The target was the bacterial damage-inducible protein DinB.

Target sequence: MREIIIRNMKDRFNVLNELAKSLTQEQFCSKLDVPKSKSVEEHLWCIIGARESYFRALLAGQWQGFHCSLADDSDQSNYERALQETQARFDRVLCDVHWSESTEKLLASLYEHEVMHEGQMIRLVYGLGLEMPQSSQWA

Starting nanobody, numbered sequentially along the chain: QVQLQESGGGLVQAGGSLRLSCAASGSSGSFYFQTWYRQAPGKQREWVATMNIFGREKYASSVEGRFTLSRDNAKNTVYLQMNSLKPEDTAVYYCNLGYRRRQYWGQGTQVTVSS

Predicted complex (target, then binder):
């Protein structure tokens, strides 16, 4: 189970890296005209913050709250860098985790959180008249 | 500018209940998530409960089954219902809300549980 989740997480990293690079600044910040719509930027803020927070939780063995390191004035290149940096950090964190039922649940929660955001971003991207990256087209 | 105001703290007997409120001003929408922390005198702040952007709830083991998160988006207010209170729940409670790529903190509200 754990090995499968880790492999699937890496696929999610690749999709989001490609998506973030493929958009113009305007598209990156665009929302749909529906209630509670969020832009790719707003989704990625939550995703990056969750990665950072779950990495801390995995190392500590328990959830310790949410924090996102991206400042309010971060631009698209800051988001692209943070996606790559958190992807690289994931591999290092996995080496240091003390695996238990609690930390496996935390890993599963991280994966669930990313997949749910990606699902909402797929609707957003298609609603903007755009295509998802080729790496996600079979999802 | 979003500003948060906690309320609902106070002195209560062990076994009692309190409902903390965290009202936001300067926003016009639903919050992405809510988190509650608490800090007892001389101790580090600790996480209590989170409701994430998808409505999934997580609780610290010390409060699970006794504390419940809720929200009223029309009033821009989030709540922490605290039941079966114990003296060890005594602390200043802080709300933290996510909104439009920022997190906002309240000033805190004191909860004191006497035995």
């Amino acid at each position: 189970m754990r090995e499968i989740i880790i492999r699937n997480m890496k696929d999610r990293f690749n999709v989001l890296n490609e998506l973030a690079k493929s958009l113009t600044q305007e598209q990156f910040c665009s929302k749909l005209d529906v209630p509670k719509s969020k832009s790719v930027e707003e989704h990625l803020w939550c995703i990056i913050g969750a990665r950072e927070s779950y990495f801390r939780a995995l190392l500590a063995g328990q959830w310790q709250g949410f924090h996102c390191s991206l400042a309010d004035d971060s631009d698209q290149s800051n988001y692209e860098r943070a996606l790559q940096e958190t992807q690289a950090r994931f591999d290092r964190v996995l080496c240091d985790v003390h695996w238990s039922e609690s930390t496996e649940k935390l890993l599963a929660s991280l994966y669930e959180h990313e997949v749910m955001h990606e699902g909402q971003m797929i609707r957003l991207v298609y609603g903007l008249g755009l295509e998802m990256p080729q790496s996600s087209q079979w999802a | 500018q979003v500003q948060l105001q906690e309320s609902g703290g106070g002195l209560v007997q062990a076994g009692g209940s309190l409902r903390l409120s965290c009202a936001a001003s300067g926003s016009s929408g639903s919050f992405y998530f809510q988190t509650w922390y608490r800090q007892a005198p001389g101790k580090q702040r600790e996480w209590v409960a989170t409701m994430n952007i998808f409505g999934r709830e997580k609780y610290a083991s010390s409060v699970e089954g006794r504390f419940t998160l809720s929200r009223d988006n029309a009033k821009n207010t989030v709540y922490l219902q605290m039941n079966s209170l114990k003296p060890e729940d005594t602390a200043v409670y802080y709300c933290n809300l996510g909104y439009r790529r920022r997190q906002y903190w309240g000033q805190g509200t004191q909860v004191t549980v006497s035995s």

Nothing here was measured in the lab: all structures and binding effects are computational predictions.

## Round 1: Positions 32, 54 and 58

With Tyr32→Arg, Phe54→Leu and Lys58→Asn, the nanobody was predicted to bind far more weakly than its parent, the starting design. In the parent, Tyr32 of CDR1 rested against the target's Lys38 and Cys46. In CDR2, Phe54 lay on the target's His113, Met116 and His117, while Lys58 hydrogen-bonded to its Ser109.

The variant had no reliable bound structure. A positive arginine beside Lys38 and a smaller side chain at 54 were both plausible liabilities, but their effects could not be separated.

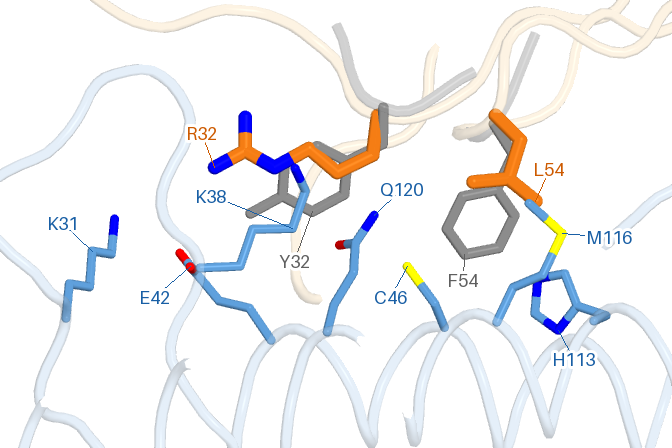
Tyr32→Arg and Phe54→Leu overlaid on the parent's pose near the target's Lys38, Cys46, His113 and Met116, with old side chains gray, new ones orange and target residues blue. These views use one predicted model apiece and draw its polar contacts as dashes; some don't hold up in repeat predictions, and the text doesn't count them.

## Round 2: Positions 50, 54 and 101

According to the prediction, the variant carrying Thr50→Val, Phe54→Tyr and Arg101→Ala bound much worse than the parent. Thr50 in CDR2 had hydrogen-bonded to the target's Trp63, using a hydroxyl that valine lacks. Arg101 in CDR3 had lain against the target's Glu41, Glu42 and Trp45, forming a salt bridge with Glu41 and a hydrogen bond to the backbone of Asp72.

Alanine can neither reach that far nor pair with an acid. Still, the complex was too uncertain to interpret, and the hydroxyl added at 54 may also have mattered.

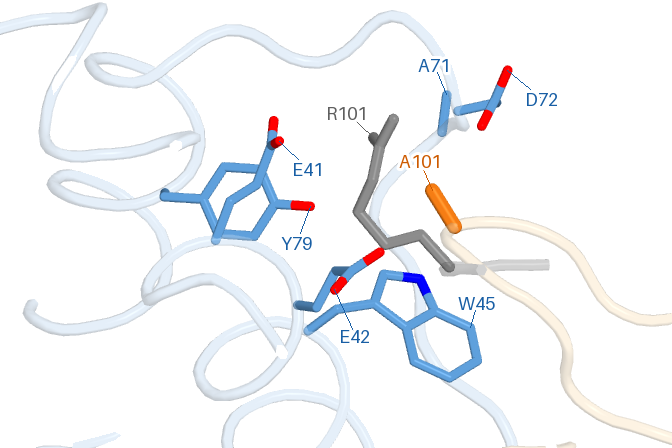
Arg101→Ala overlaid on the parent's pose, with the target's Glu41, Glu42, Trp45 and Asp72.

## Round 3: Positions 54 and 102

The binding call for Phe54→Thr with Arg102→Tyr was a large predicted loss. Threonine offered little surface to the target's histidines and methionine, and tyrosine could not reproduce the salt bridge from CDR3's Arg102 to the target's Asp72. No dependable pose emerged to show which mattered more.

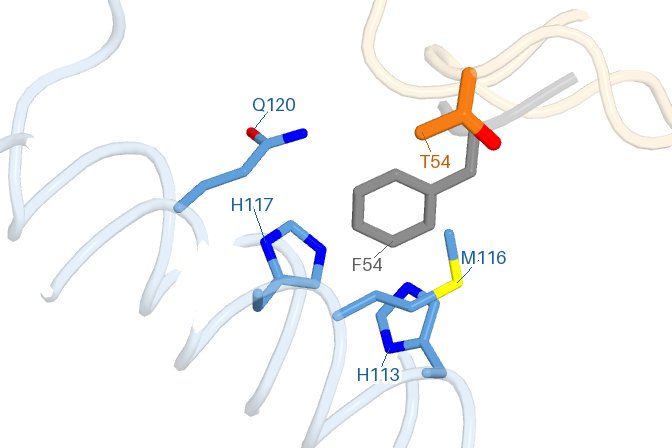
Phe54→Thr overlaid on the parent's pose beside the target's His113, Met116 and His117.

## Round 4: Positions 50, 101 and 103

After Thr50→Ser, Arg101→Tyr and Gln103→Glu, predicted affinity fell far below the parent's. Gln103 in CDR3 had touched the target's Trp45 and Phe66 and hydrogen-bonded to the latter's backbone. Serine kept a hydroxyl and glutamate kept glutamine's shape, so the missing positive charge at 101 was a natural suspect, though the new contacts could not be trusted.

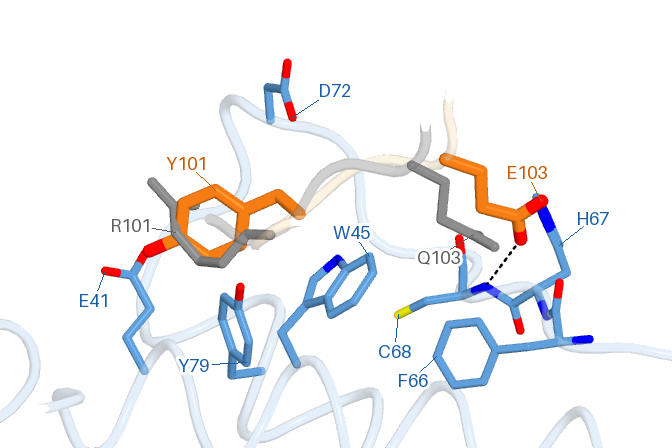
Arg101→Tyr and Gln103→Glu with the target's Glu41, Trp45, Phe66 and His67.

## Round 5: Positions 56 and 102

When Arg56→Lys and Arg102→Tyr were modeled, the complex was strongly destabilized. Both arginines had formed salt bridges, Arg56 in CDR2 with the target's Glu112 and Arg102 with its Asp72. Lysine retained the charge and tyrosine did not, which pointed tentatively to position 102. The variant's binding mode remained unresolved.

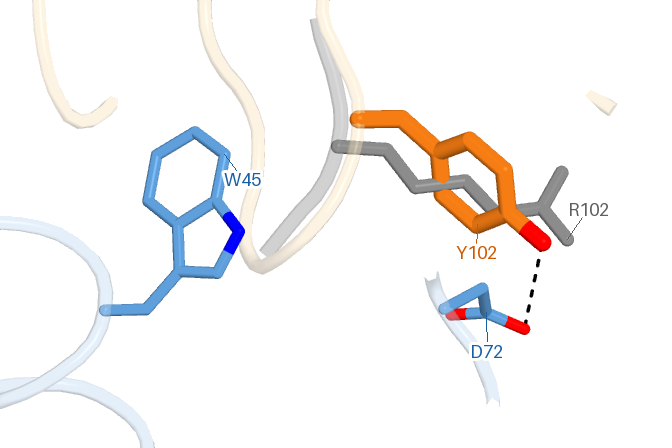
Arg102→Tyr next to the target's Trp45 and Asp72.

## Round 6: Positions 30 and 101

Ser30→Lys with Arg101→Asn was flagged for a large predicted loss of affinity. Ser30 in CDR1 had only grazed the target's Lys36, so a lysine there risked repulsion, while asparagine was a short, neutral stand-in for the arginine paired with the target's Glu41. Either could explain why the variant found no convincing placement.

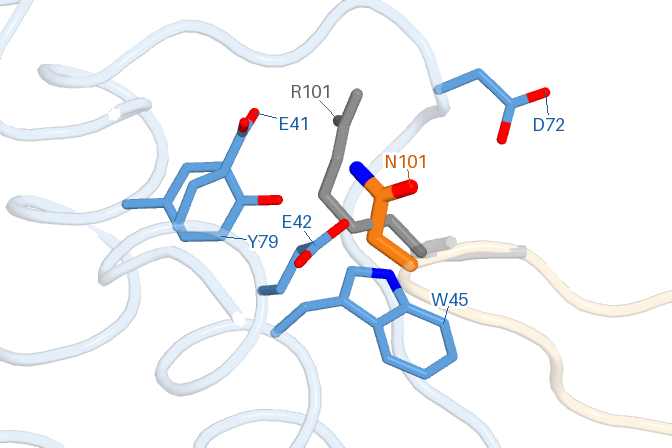
Arg101→Asn among the target's Glu41, Glu42, Trp45 and Asp72.

## Round 7: Position 32

The Tyr32→Asp variant was predicted to bind far more tightly than the parent. Where tyrosine had simply leaned on the target's Lys38 and Cys46, aspartate formed a salt bridge with Lys38.

Because this mutation stood alone, the gain was its own. A complementary charge apparently suited that lysine better than an aromatic ring, which also fit the poor showing of the Arg32 variant in round 1. The Asp32 design became the parent.

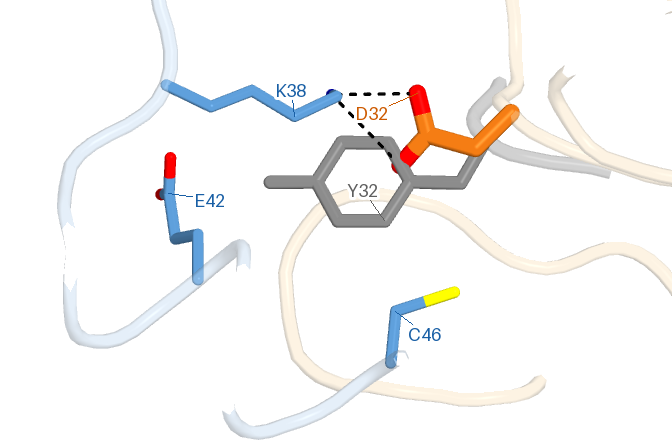
Tyr32→Asp with the target's Lys38, Glu42 and Cys46.

## Round 8: Positions 33, 56 and 101

The prediction had the Phe33→Tyr, Arg56→Pro and Arg101→Pro variant binding much worse than the new parent. Phe33 in CDR1 had nestled against the target's Trp45 and Phe66. Arg101 had bridged to both Glu41 and Asp72, and its backbone had hydrogen-bonded to Trp45.

The prolines removed positive charges facing target acids, and proline also restricts a loop and lacks a backbone NH. With no credible complex, the tyrosine's share was unknown.

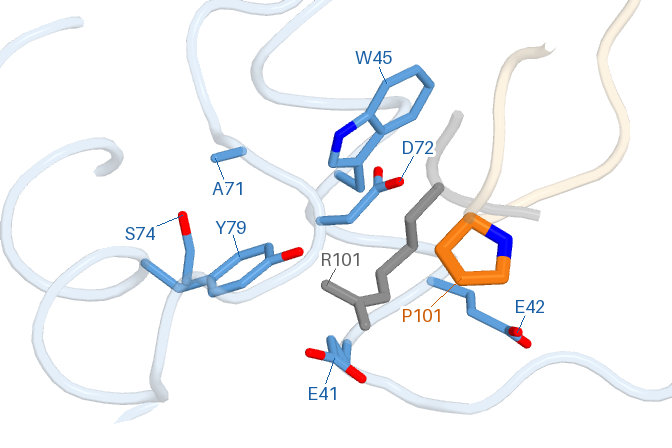
Arg101→Pro beside the target's Glu41, Trp45 and Asp72.

## Round 9: Positions 30, 100 and 102

For Ser30→Glu, Arg100→Asp and Arg102→Phe, the computed call was a large loss in binding. The acids looked reasonable on paper: position 30 lay near the target's Lys36, and Arg100 in CDR3 sat close to the like-charged Lys31. Phenylalanine, however, gave up the salt bridge to the target's Asp72. The variant could not be placed reliably, leaving the merit of either acid open.

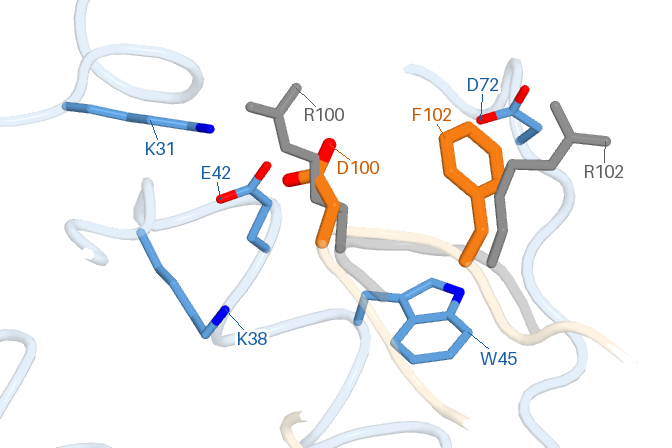
Arg100→Asp and Arg102→Phe overlaid on the parent's pose, with the target's Lys31, Glu42, Trp45 and Asp72.

## Round 10: Positions 56, 58 and 100

After Arg56→Lys, Lys58→Phe and Arg100→Ser, the binder showed a predicted gain in affinity over the parent. In that parent, Lys58 had rested on the target's Tyr54 and Trp63. Phenylalanine kept those contacts and reached Leu106 too, a sensible match for a hydrophobic patch. Ser100 removed the positive charge near the target's Lys31 and hydrogen-bonded to Glu42.

Lys56 only brushed the target's Ser109 and Glu112, giving up the salt bridge. Elsewhere, the binder's Asp32 and Thr50 gained packing, while its Tyr37 and Ile53 lost some. No single mutation could claim the gain, but Lys56 was evidently tolerable here, adding to the suspicion of Tyr102 in round 5. All three were carried forward.

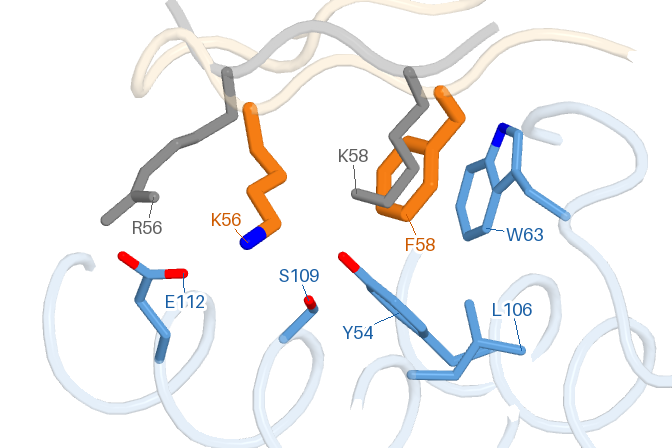
Lys58→Phe and Arg56→Lys with the target's Tyr54, Trp63, Leu106 and Glu112.

## Round 11: Position 101

When Arg101→Lys was modeled, the stability of the complex was about unchanged. Lysine preserved the packing on the target's Glu41, Glu42 and Trp45, the salt bridge to Glu41 and the backbone hydrogen bond to Trp45. Only the bond to Asp72's backbone disappeared. A long, positive side chain thus seemed to be what counted. The parent kept its arginine.

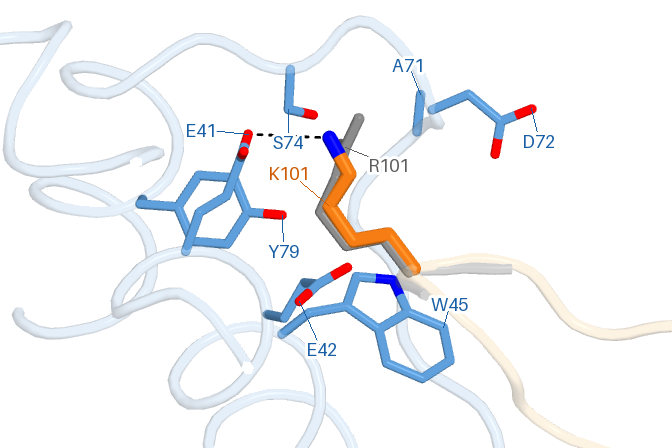
Arg101→Lys with the target's Glu41, Glu42, Trp45 and Asp72.

## Round 12: Positions 101 and 102

The flag on Arg101→Phe with Arg102→Gly was a steep drop in predicted affinity. Phenylalanine still covered the target's Glu41, Glu42 and Trp45 and touched Asp72, but the salt bridge and hydrogen bonds were gone. Gly102 lost the pairing with Asp72 and scarcely reached Trp45, and the binder's Asp32 and Gln103 also shed contacts. Bulk, it appeared, could not replace charge on this acidic surface. The parent stayed.

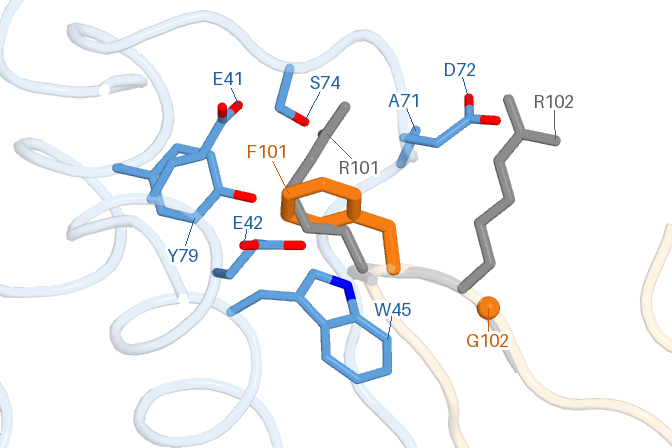
Arg101→Phe and Arg102→Gly near the target's Glu41, Glu42, Trp45 and Asp72.

## Round 13: Position 33

On its own, Phe33→Trp gave much weaker predicted binding than the parent. The larger ring kept contact with the target's Phe66 but lost Trp45. Although the binder's Ser100 gained packing on Glu42, Asp32 no longer pressed on Trp45 or Cys46, nor Arg101 on Glu41. In this parent, tryptophan probably disturbed the fit of its neighbors, and it was not kept.

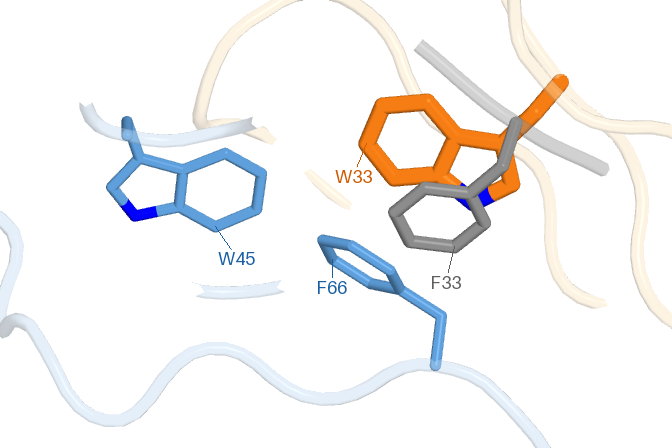
Phe33→Trp with the target's Trp45 and Phe66.

## Round 14: Positions 98 and 103

According to the prediction, the variant with Gly98→Ala and Gln103→Glu bound better than the parent. Gly98 in CDR3 had made no consistent contact, whereas alanine's methyl group settled against the target's Trp45 and Phe66. Glu103 kept glutamine's hydrogen bonds to His67 and the Cys68 backbone and now packed on His67, but left Trp45 and the Phe66 backbone.

The binder's Asp32 and Phe33 also lost touch with Trp45, while Phe33 picked up the target's Cys46, Ala50 and Trp63. Alanine may have filled a small gap and let that ring reseat, though neither mutation was tested alone. Both entered the parent, suggesting that Glu103 had not been the main problem in round 4.

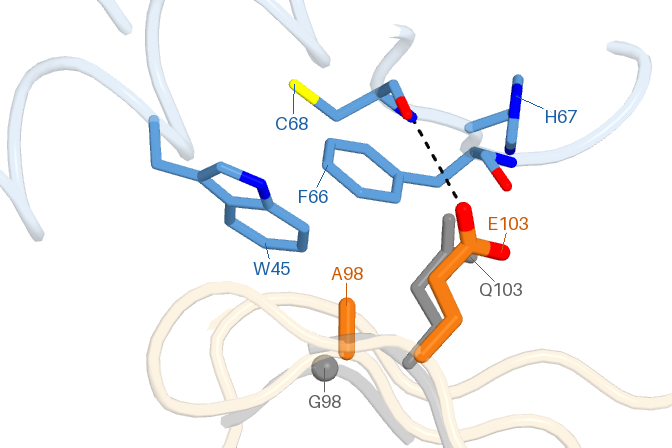
Gly98→Ala and Gln103→Glu with the target's Trp45, Phe66, His67 and Cys68.

## Round 15: Positions 33 and 101

The predicted binding call for Phe33→Trp with Arg101→Lys was essentially no change. Tryptophan retained phenylalanine's contacts with the target's Cys46, Ala50, Trp63, Phe66 and His113 and added Tyr54. Lys101 held the Glu41 salt bridge but let go of Asp72, and the binder's Lys56 gained a hydrogen bond to Ser109.

The contrast with round 13 suggested that the reseated position 33 had more room, although Lys101 complicated the comparison. The parent was retained.

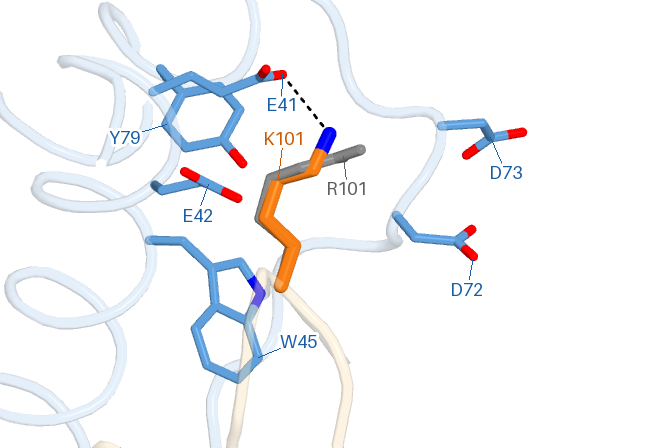
Arg101→Lys beside the target's Glu41, Glu42, Trp45 and Asp72.

## What the target wants

The best design came from round 14 and carried Tyr32→Asp, Arg56→Lys, Lys58→Phe, Gly98→Ala, Arg100→Ser and Gln103→Glu. It was predicted to bind far better than the start, with a confidently modeled interface.

Final sequence: QVQLQESGGGLVQAGGSLRLSCAASGSSGSFDFQTWYRQAPGKQREWVATMNIFGKEFYASSVEGRFTLSRDNAKNTVYLQMNSLKPEDTAVYYCNLAYSRREYWGQGTQVTVSS

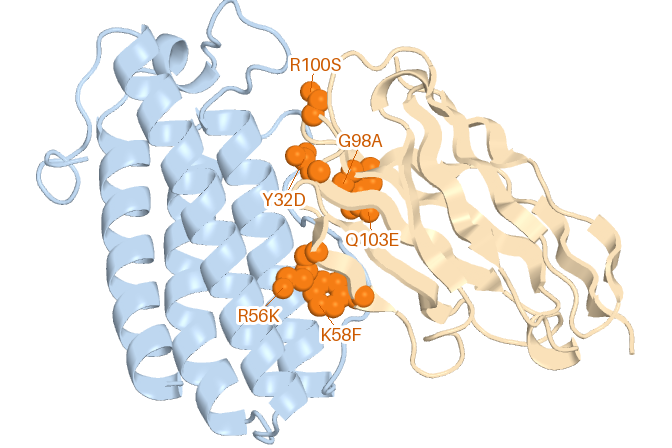
The final complex, with the target pale blue, the binder pale orange and side chains that differ from the start as orange spheres.

The predictions favored matching local charge. The clearest case was aspartate at binder position 32, facing the target's Lys38. Position 101 favored arginine or lysine against Glu41, and Arg102 paired with Asp72. Lys56 also bridged to Glu112 in the final model.

They also favored hydrophobic side chains on the target's aromatic surfaces: Phe33 against Trp63 and Phe66, Phe54 on His113, Met116 and His117, Phe58 on Tyr54, Trp63 and Leu106, and a small Ala98 against Trp45. The framework's Trp47 packed on Trp63 and Gln64. Hydrogen bonds ran from the binder's Thr50 to Trp63, Ser100 to Glu42, and Glu103 to His67 and the Cys68 backbone. The choices at 56, 58, 98, 100 and 103 were favored only as parts of combinations.

The predictions argued against removing the positive charge at 101 or 102, or replacing Phe54. Every such variant fared far worse, though each carried other mutations too. Positive side chains facing the target's lysines looked unwise, and tryptophan at 33 was costly in one setting and no improvement in another.